# Mutating a nanobody against a cobalamin-dependent protein

The target is a cobalamin-dependent protein from Actinomycetes, or possibly one domain of it.

Target sequence: MSPRRVVLVELARETTATHVARLLRDAGVEVVHAGYLESAEQIVRTVEQEDPDVVGLLGGPPPRGLREALGDVEVAAIGDKTPEEAAEMLAGVRTHTRHTPSDRAR

Starting nanobody, numbered sequentially along the chain: DVQLQASGGGSVQAGGSLRLSCVASQNTSSFDVLGWYRQVPGSQRERVALIYEGFTLYAGSVEGRFTISRDNAKNSIYLQMNNLKPEDSAVYYCRAASGLDYWGQGTQVTVSS

Structure prediction before any mutation:
């Protein structure tokens, strides 16, 4: 079984990517920190080379058409998430799988 | 309403060539992504070739043998397939996407040893 593999891409020069990468690695996730990439071509070629489960984008929205170009690779734009929230999202933690306490009426 | 019509498939011997064509019902320059994909029964569909943001991408298994191209005047995209191998046998689908995906109906390629 291969561990989950994440590529982190920075779309701006100052992001929380280093903090997010540390959190992911502490959680057992393989992380490739691609750094700042200026073009959609650079992003696509990096993703093709690294073959990740998800590409995390920090510091901006995805370039137009990127999701369509990458196919089965998940594209996750971090937005305003904290590093902790971003790491949970990129690691694939599912909140609905938690054991719920006894039911209340619905 | 976008329609894609794929053609050009057929049977060839290993080492042979085929050229696939795909005609769109509207201008191909209006799409973010144009591509060719293939699927073998029992396997997942795989990307073969793609045009995105002015550059092309190829699956490693076809690089150097296949060439994707487009002709805007004919609203068409093409896949030139050279030095075909039995492993290239599949149904080939053209794709055009800009938010929504549009797929051709598929064209069968069969390569015999």
């Amino acid at each position: 079984m291969s561990p989950r593999r994440v590529v982190l891409v920075e779309l701006a020069r100052e992001t929380t990517a280093t903090h997010v990468a540390r959190l992911l690695r502490d959680a057992g996730v393989e992380v490739v920190h691609a750094g700042y990439l200026e073009s959609a071509e650079q992003i696509v070629r990096t993703v093709e080379q690294e073959d990740p489960d998800v590409v995390g984008l920090l510091g901006g929205p995805p370039p137009r058409g990127l999701r369509e170009a990458l196919g089965d690779v998940e594209v996750a734009a971090i937005g305003d998430k904290t590093p902790e929230e971003a790491a949970e999202m990129l690691a694939g933690v599912r909140t609905h799988t938690r054991h719920t306490p006894s039911d209340r009426a619905r | 309403d976008v329609q894609l019509q794929a053609s050009g498939g057929g049977s060839v011997q290993a080492g042979g060539s085929l050229r696939l064509s795909c005609v769109a019902s509207q201008n191909t320059s209006s799409f973010d992504v144009l591509g060719w994909y293939r699927q073998v029964p029992g396997s997942q569909r795989e990307r073969v070739a793609l045009i995105y943001e002015g550059f092309t991408l190829y699956a490693g298994s076809v690089e150097g043998r296949f060439t994707i191209s487009r002709d805007n005047a004919k609203n068409s995209i093409y896949l030139q397939m050279n030095n075909l191998k039995p492993e290239d046998s599949a149904v080939y689908y053209c794709r055009a996407a800009s938010g929504l995906d549009y797929w051709g109906q598929g064209t069968q390629v069969t390569v015999s040893s």

No experiment stands behind the structures or binding outcomes described here; all are computed predictions.

## 1. L57W

The starting nanobody is our first reference, the design a mutant has to beat. Its L57, in CDR2, rests against target V44 and R45, and here becomes tryptophan. Compared with the reference, L57W produces much looser predicted binding.

The mutant cannot be placed reliably on the target, so there are no new contacts to read. The large indole ring may need more room than this site offers. We keep the leucine.

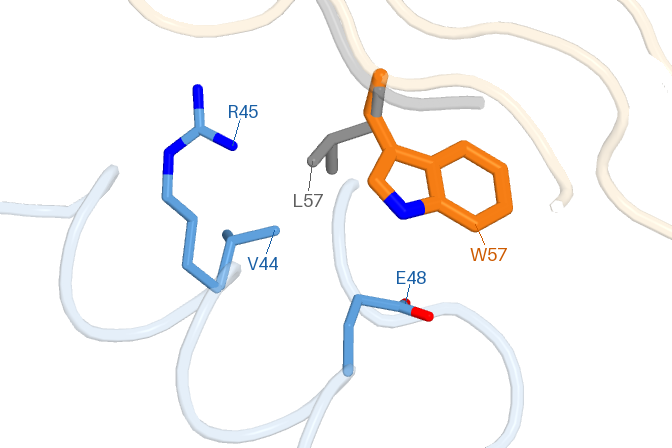
L57W beside target V44, R45 and E48, with the old side chain in gray, the new one in orange and target residues in blue. Only one of the repeated predictions is pictured each time, with dashes for its possible hydrogen bonds; the text goes by what most predictions agree on, which may be fewer bonds.

## 2. F55K and A97K

Binder F55, in CDR2, lies against target A40, E41 and V44, while binder A97, in CDR3, touches target E68. Both become lysine. For this mutant, the predicted affinity declines sharply.

No trustworthy complex emerges. A lysine near a glutamate suggests a salt bridge, but that takes suitable geometry as well as opposite charges. This pair alone cannot tell us which mutation does the harm, and neither is kept.

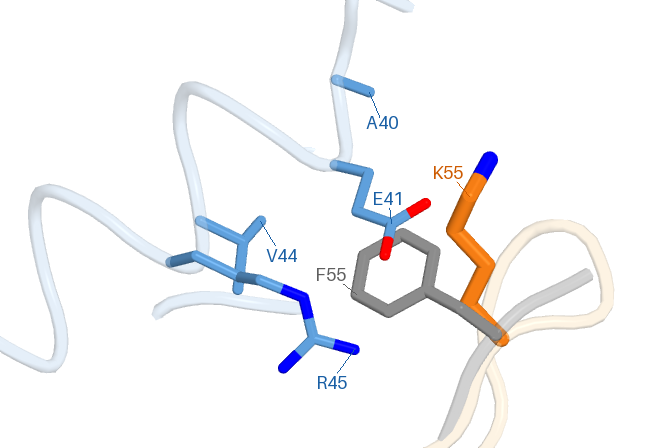
F55K laid onto the reference pose, near target A40, E41, V44 and R45.

## 3. F55R and T56Y

Arginine replaces the binder's F55 ring over target A40, E41 and V44. Tyrosine replaces its neighbor T56, which only grazes target R45. The mutant's computed affinity for the target decreases greatly.

Its position on the target is uncertain. Trading a hydrophobic ring for a charge is a plausible cause, though the added bulk at position 56 could also matter. The reference stands.

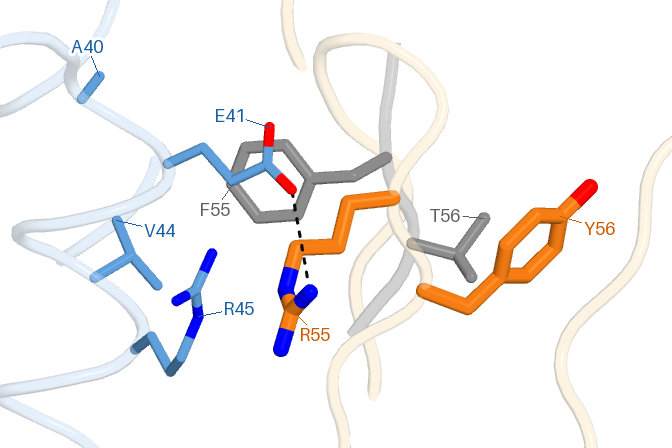
F55R and T56Y with target A40, E41, V44 and R45.

## 4. R95L

In CDR3, binder R95 leans on target E68 and hydrogen-bonds to its backbone. The R95L mutation is predicted to compromise affinity for the target.

Leucine finds no lasting contact. Elsewhere, binder V33 now touches target G65, and binder D101 comes close to the similarly negative target E68. A leucine side chain cannot donate a hydrogen bond, and removing arginine's positive charge may also leave the two acids less well shielded from each other. R95 stays.

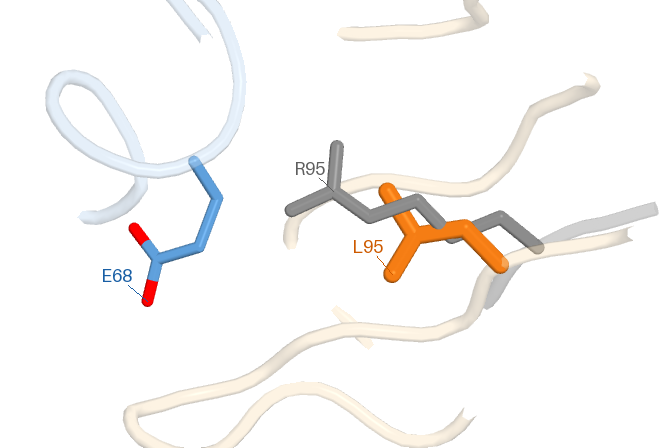
R95L with target E68.

## 5. F55K

Lysine again replaces binder F55, which covers target A40, E41 and V44, this time as the only mutation. With F55K, the binder is expected to bind the target far less readily.

No dependable binding mode appears. F55K alone is therefore enough to account for mutant 2, leaving the effect of A97K unknown. The nonpolar side chains of target A40 and V44 probably suit a flat hydrophobic ring better than a flexible, charged chain. The mutation is dropped.

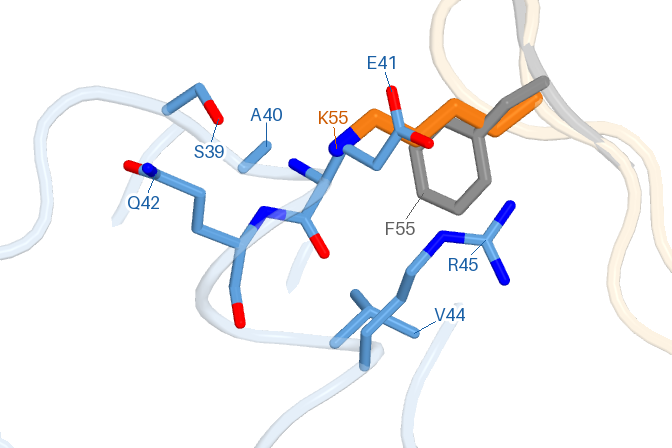
F55K laid onto the reference pose, among target residues including A40, E41, V44 and R45.

## 6. L57I

Binder L57, against target V44 and R45, becomes its isomer isoleucine. In mutant L57I, predicted target binding is roughly preserved.

Isoleucine makes only light contact with target V44 and E48. Set beside the tryptophan result, this suggests that the position accepts a medium-sized aliphatic side chain even when its branching changes. With no clear gain, the reference keeps leucine.

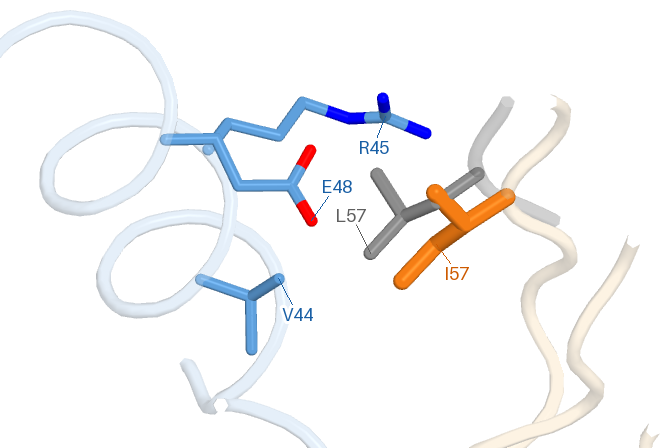
L57I with target V44, R45 and E48.

## 7. D32V and F55T

Binder D32, in CDR1, sits against target loop residues R64 and G65 and forms a salt bridge with R64. It becomes valine, while binder F55, over target A40, E41 and V44, becomes threonine. Relative to the reference, the pair produces far looser modelled binding.

The complex is too uncertain to inspect. Valine cannot form a salt bridge, and threonine covers much less surface than phenylalanine, so either or both could be responsible. Neither goes forward.

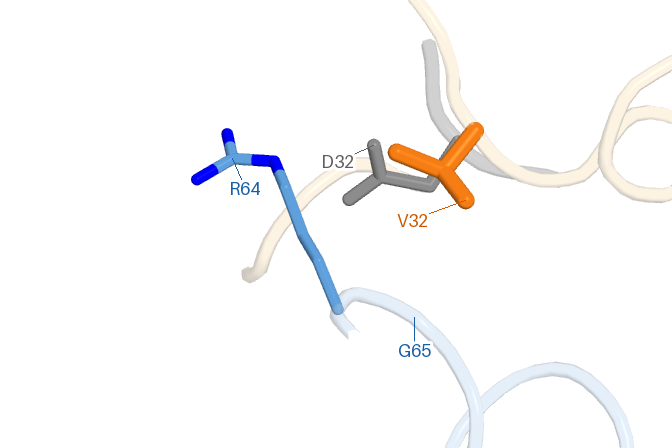
D32V laid onto the reference pose, beside target R64 and G65.

## 8. G54D and T56S

These CDR2 positions flank binder F55. G54 has no consistent contact with the target, and T56 just brushes target R45. For the G54D and T56S mutant, the predicted affinity improves.

The backbone of binder S56 now hydrogen-bonds to target R45, while D54 still has no regular partner on the target. Binder D32 also comes near the like charge of target E68. The hydrogen bond may help, or replacing a flexible glycine may steady the loop, but we cannot credit either mutation separately. Both are carried forward in the new reference.

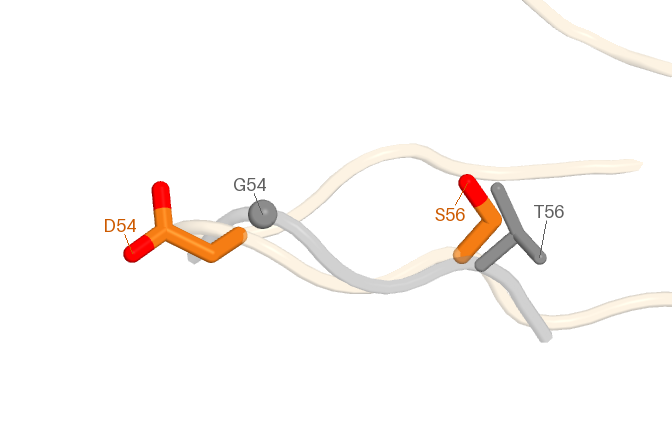
G54D and T56S, with no target residue close enough to be drawn.

## 9. Y52D

Binder Y52, in CDR2, reaches across target A40, V44, R64, G65, L66 and A69, and hydrogen-bonds to the backbone of R64 and L66. The Y52D mutant's computed affinity for the target decreases steeply.

No convincing arrangement of the two proteins remains. Aspartate is probably too short to span this surface, and burying its charge among nonpolar residues would be costly. We keep the tyrosine.

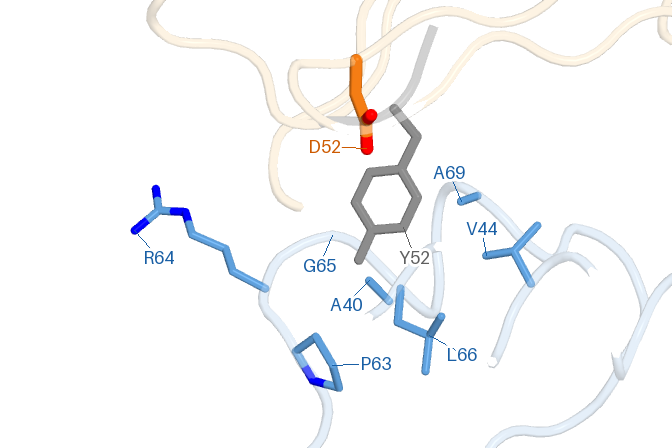
Y52D laid onto the reference pose, with target A40, V44, P63 to L66 and A69.

## 10. F55Q

Glutamine, polar but uncharged, takes the place of binder F55 against target A40, E41 and V44. The F55Q mutation severely compromises predicted affinity.

As with lysine, the binder has no reliable placement. Positive charge therefore cannot be the whole problem at this position. The simpler inference is that this face of the target helix needs the broad hydrophobic surface of the ring, which stays in the reference.

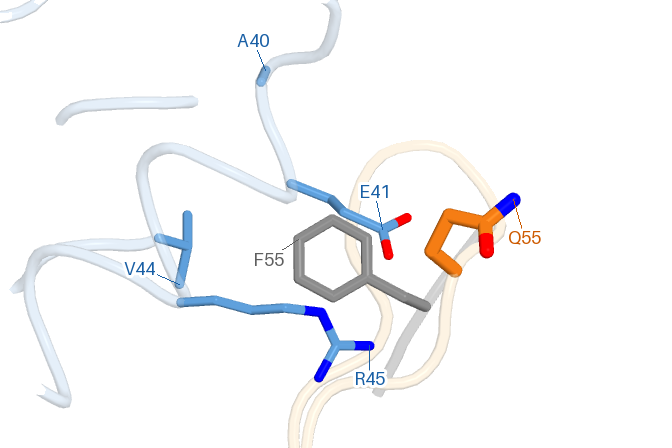
F55Q with target A40, E41, V44 and R45.

## 11. E53Q

Binder E53, in CDR2, skims target A40 and R64. Glutamine keeps nearly the same shape without the charge. With E53Q, the binder is predicted to bind the target more readily.

Q53 lightly touches target A40, P63 and R64, a change too small to explain the gain. The glutamate has no salt bridge with R64 to lose, so a neutral amide may simply cost less to shield from water, or may ease repulsion from binder D54. E53Q joins G54D and T56S in the new reference.

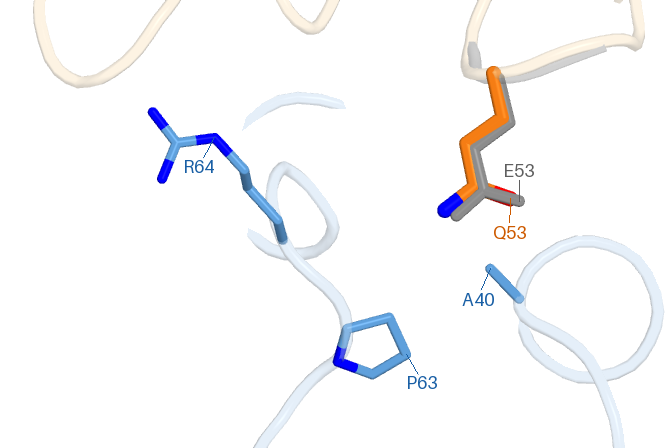
E53Q with target A40, P63 and R64.

## 12. L57G

In the current reference, binder L57 rests on target V44. Glycine removes its side chain altogether. In mutant L57G, modelled target binding is greatly diminished.

Position 57 loses its hold, and the effects spread. Binder L50 leaves target A69, binder F55 trades target A40 for R45, and binder R47 gains a hydrogen bond to the backbone of target A69. Leucine probably supports the surrounding packing as well as covering V44, and it is retained.

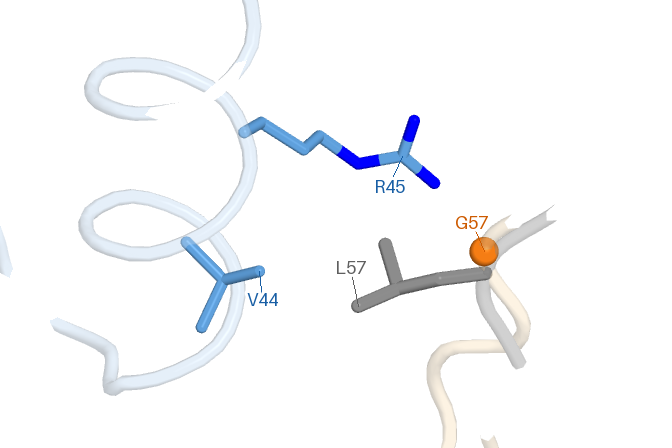
L57G with target V44 and R45.

## 13. R95H

Binder R95, which hydrogen-bonds to the backbone of target E68, becomes histidine. Compared with the reference, R95H produces looser predicted binding.

Histidine makes no persistent contact, although binder R47 gains a hydrogen bond to the backbone of target A69. Unlike leucine, histidine can donate a hydrogen bond, yet both lose touch with E68. Arginine's reach, perhaps together with its charge, seems to be what matters. The reference is unchanged.

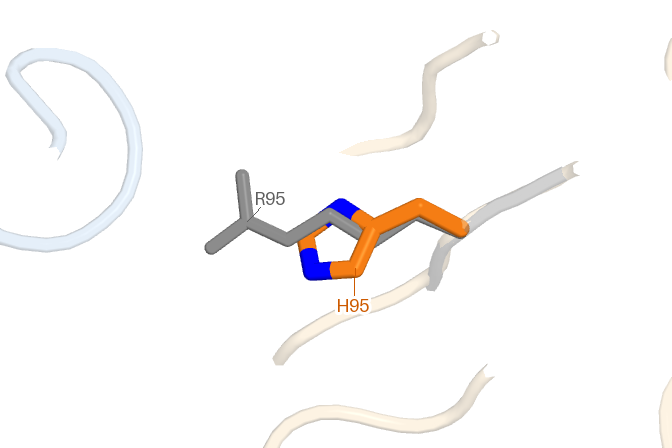
R95H with the reference binder laid onto the mutant's pose and no target residue near enough to be drawn.

## 14. D32R

Arginine reverses the charge of binder D32, which touches target G65 and forms a salt bridge with target R64. For the D32R mutant, the computed affinity declines sharply.

R32 still lies against R64 and G65, and binder L57 gains contact with target R45. However, the salt bridge has given way to neighboring positive charges, and that switch from attraction to repulsion is the likely cause. Residues can touch and still be chemically mismatched. D32 stays.

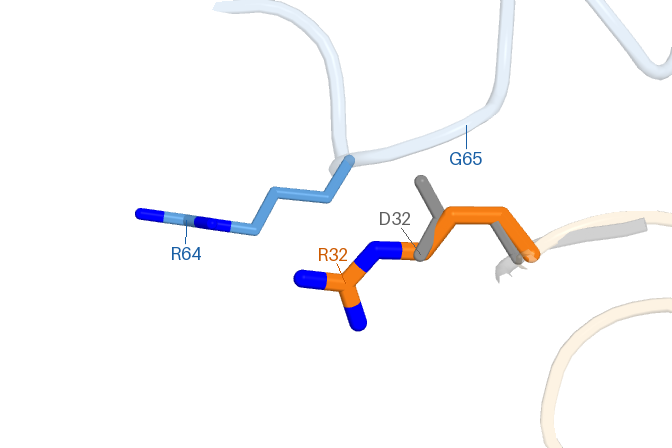
D32R with target R64 and G65.

## 15. Y52R and F55M

Binder Y52 contacts target A40, V44, G65, L66 and A69 and hydrogen-bonds to the backbone of R64 and L66. Binder F55 covers target A40, E41 and V44. With Y52R and F55M together, the predicted affinity for the target decreases greatly.

The prediction settles on no credible complex. Removing both rings probably strips away much of the hydrophobic packing, but we cannot tell how methionine alone would fare at position 55. Both mutations are discarded.

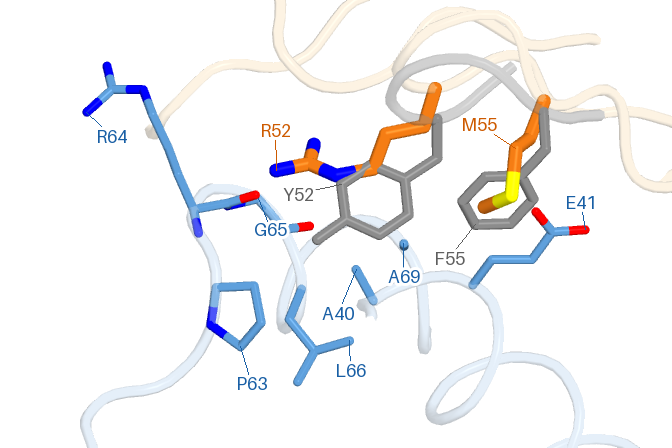
Y52R and F55M laid onto the reference pose, with target A40, E41, P63 to L66 and A69.

## 16. Y52M

Hydrophobic, flexible methionine replaces binder Y52, which bridges from target A40 and V44 to R64, G65, L66 and A69. The Y52M mutation is predicted to compromise affinity severely.

M52 retains only target G65 and L66, without tyrosine's hydrogen bonds. Binder D32 loses its packing against target R64, as does binder F55 against target V44. Binder V33 picks up target G65, and binder R47 and Q53 hydrogen-bond to the target backbone at A69 and R64, respectively, but these gains apparently fall short. Hydrophobicity alone seems insufficient here, and Y52 remains.

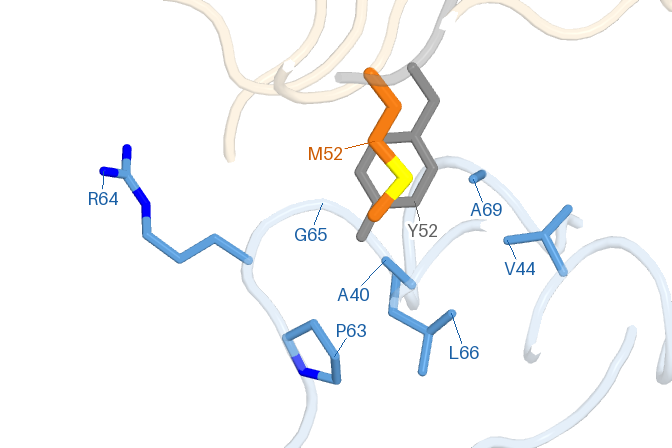
Y52M with target A40, V44, P63 to L66 and A69.

## 17. G99R

Binder G99, in CDR3, hydrogen-bonds through its backbone to target E68. With G99R, the binder is expected to bind the target about as before.

The arginine forms no stable contact, despite the nearby glutamate, and the backbone hydrogen bond disappears. Meanwhile, binder R47 bonds to the backbone of target A69, and binder Y52 presses against target R64. These gains may offset the loss, or the original bond may contribute little. The reference keeps glycine.

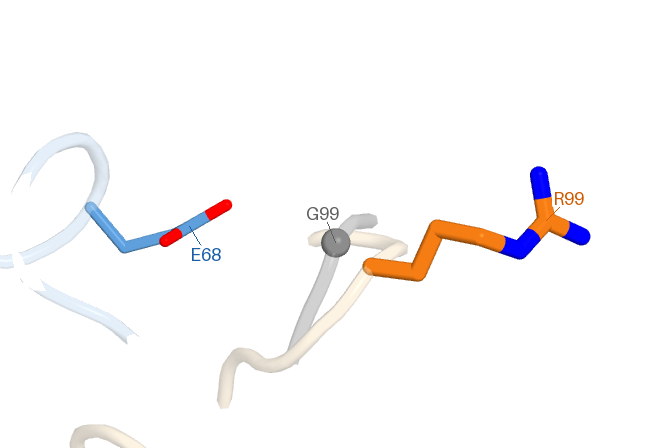
G99R with target E68.

## 18. L50I and A97P

Binder L50, in CDR2, sits against target A69, and binder A97 against target E68. In the mutant carrying L50I and A97P, predicted target binding is diminished.

I50 still contacts A69, but P97 only grazes E68, and binder R95 and G99 both lose their hydrogen bonds to that residue. Proline's constrained backbone may reshape CDR3, although a contribution from L50I cannot be excluded. Neither is kept.

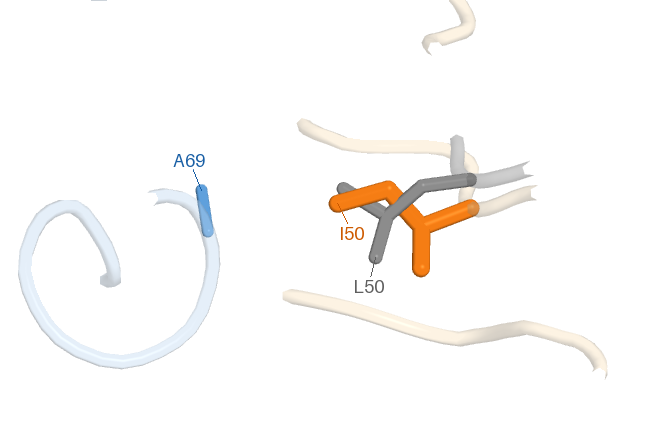
L50I with target A69.

## 19. L50V and Y52F

Valine shortens binder L50, which touches target A69. Phenylalanine keeps the ring of binder Y52 but lacks its hydroxyl; the tyrosine contacts target A40, V44, G65, L66 and A69 and hydrogen-bonds to the backbone of R64 and L66. Against the reference, L50V and Y52F produce much looser computed binding.

The mutant has no well-defined position on the target. This fits an important role for the hydroxyl, but the smaller residue at position 50 could also be responsible. The reference stands.

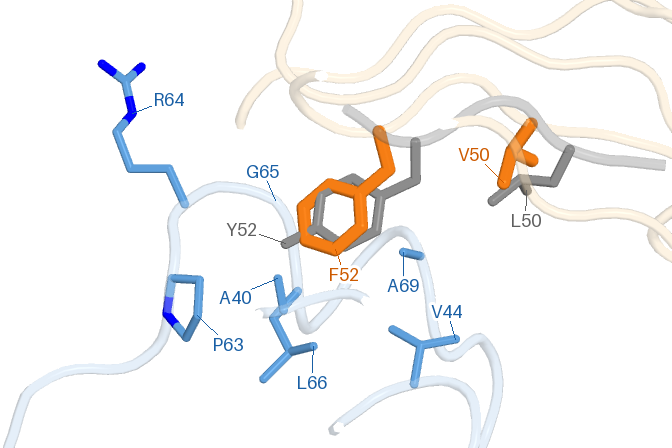
Y52F and L50V with target A40, V44, P63 to L66 and A69.

## The best design

The best design is mutant 11, which carries E53Q, G54D and T56S. It is predicted to bind far better than the starting nanobody, with moderate confidence in the modelled interface.

Final sequence: DVQLQASGGGSVQAGGSLRLSCVASQNTSSFDVLGWYRQVPGSQRERVALIYQDFSLYAGSVEGRFTISRDNAKNSIYLQMNNLKPEDSAVYYCRAASGLDYWGQGTQVTVSS

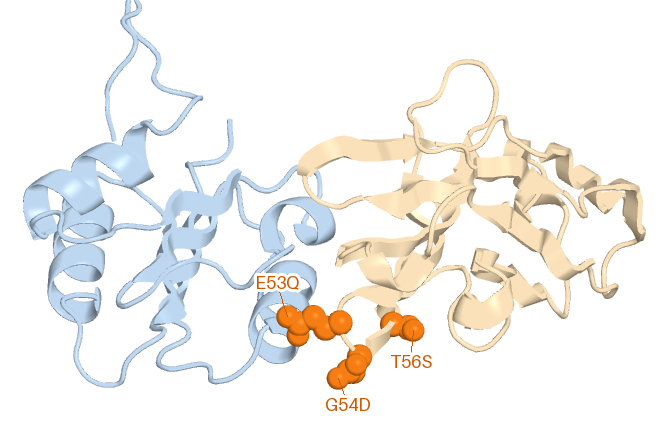
The whole final complex, with the target in pale blue, the binder in pale orange and the side chains that differ from the start as orange spheres.

## What this target wants from a binder

The predictions favor a hydrophobic CDR2 surface laid over the target's helical residues A40, V44, L66 and A69. At binder position 52 they favor tyrosine, which combines broad packing with hydrogen bonds to the target backbone. Position 55 does best with phenylalanine, and position 57 with a medium-sized aliphatic residue, leucine or isoleucine.

Around that core, they favor aspartate at binder position 32, facing target R64, and arginine at 95, reaching the backbone of target E68. Binder V33, L50 and A97 add packing around target E68 and A69, and framework residue R47 forms a salt bridge with target E48, though no mutant tests these individually.

The predicted gains come from lightly engaged CDR2 positions beside the aromatic residues: glutamine at 53, and aspartate at 54 together with serine at 56. The predictions thus favor tuning these edges while leaving the core intact. They argue against removing either aromatic ring, making position 57 very large or very small, placing a positive charge at 32, or shortening the side chain at 95.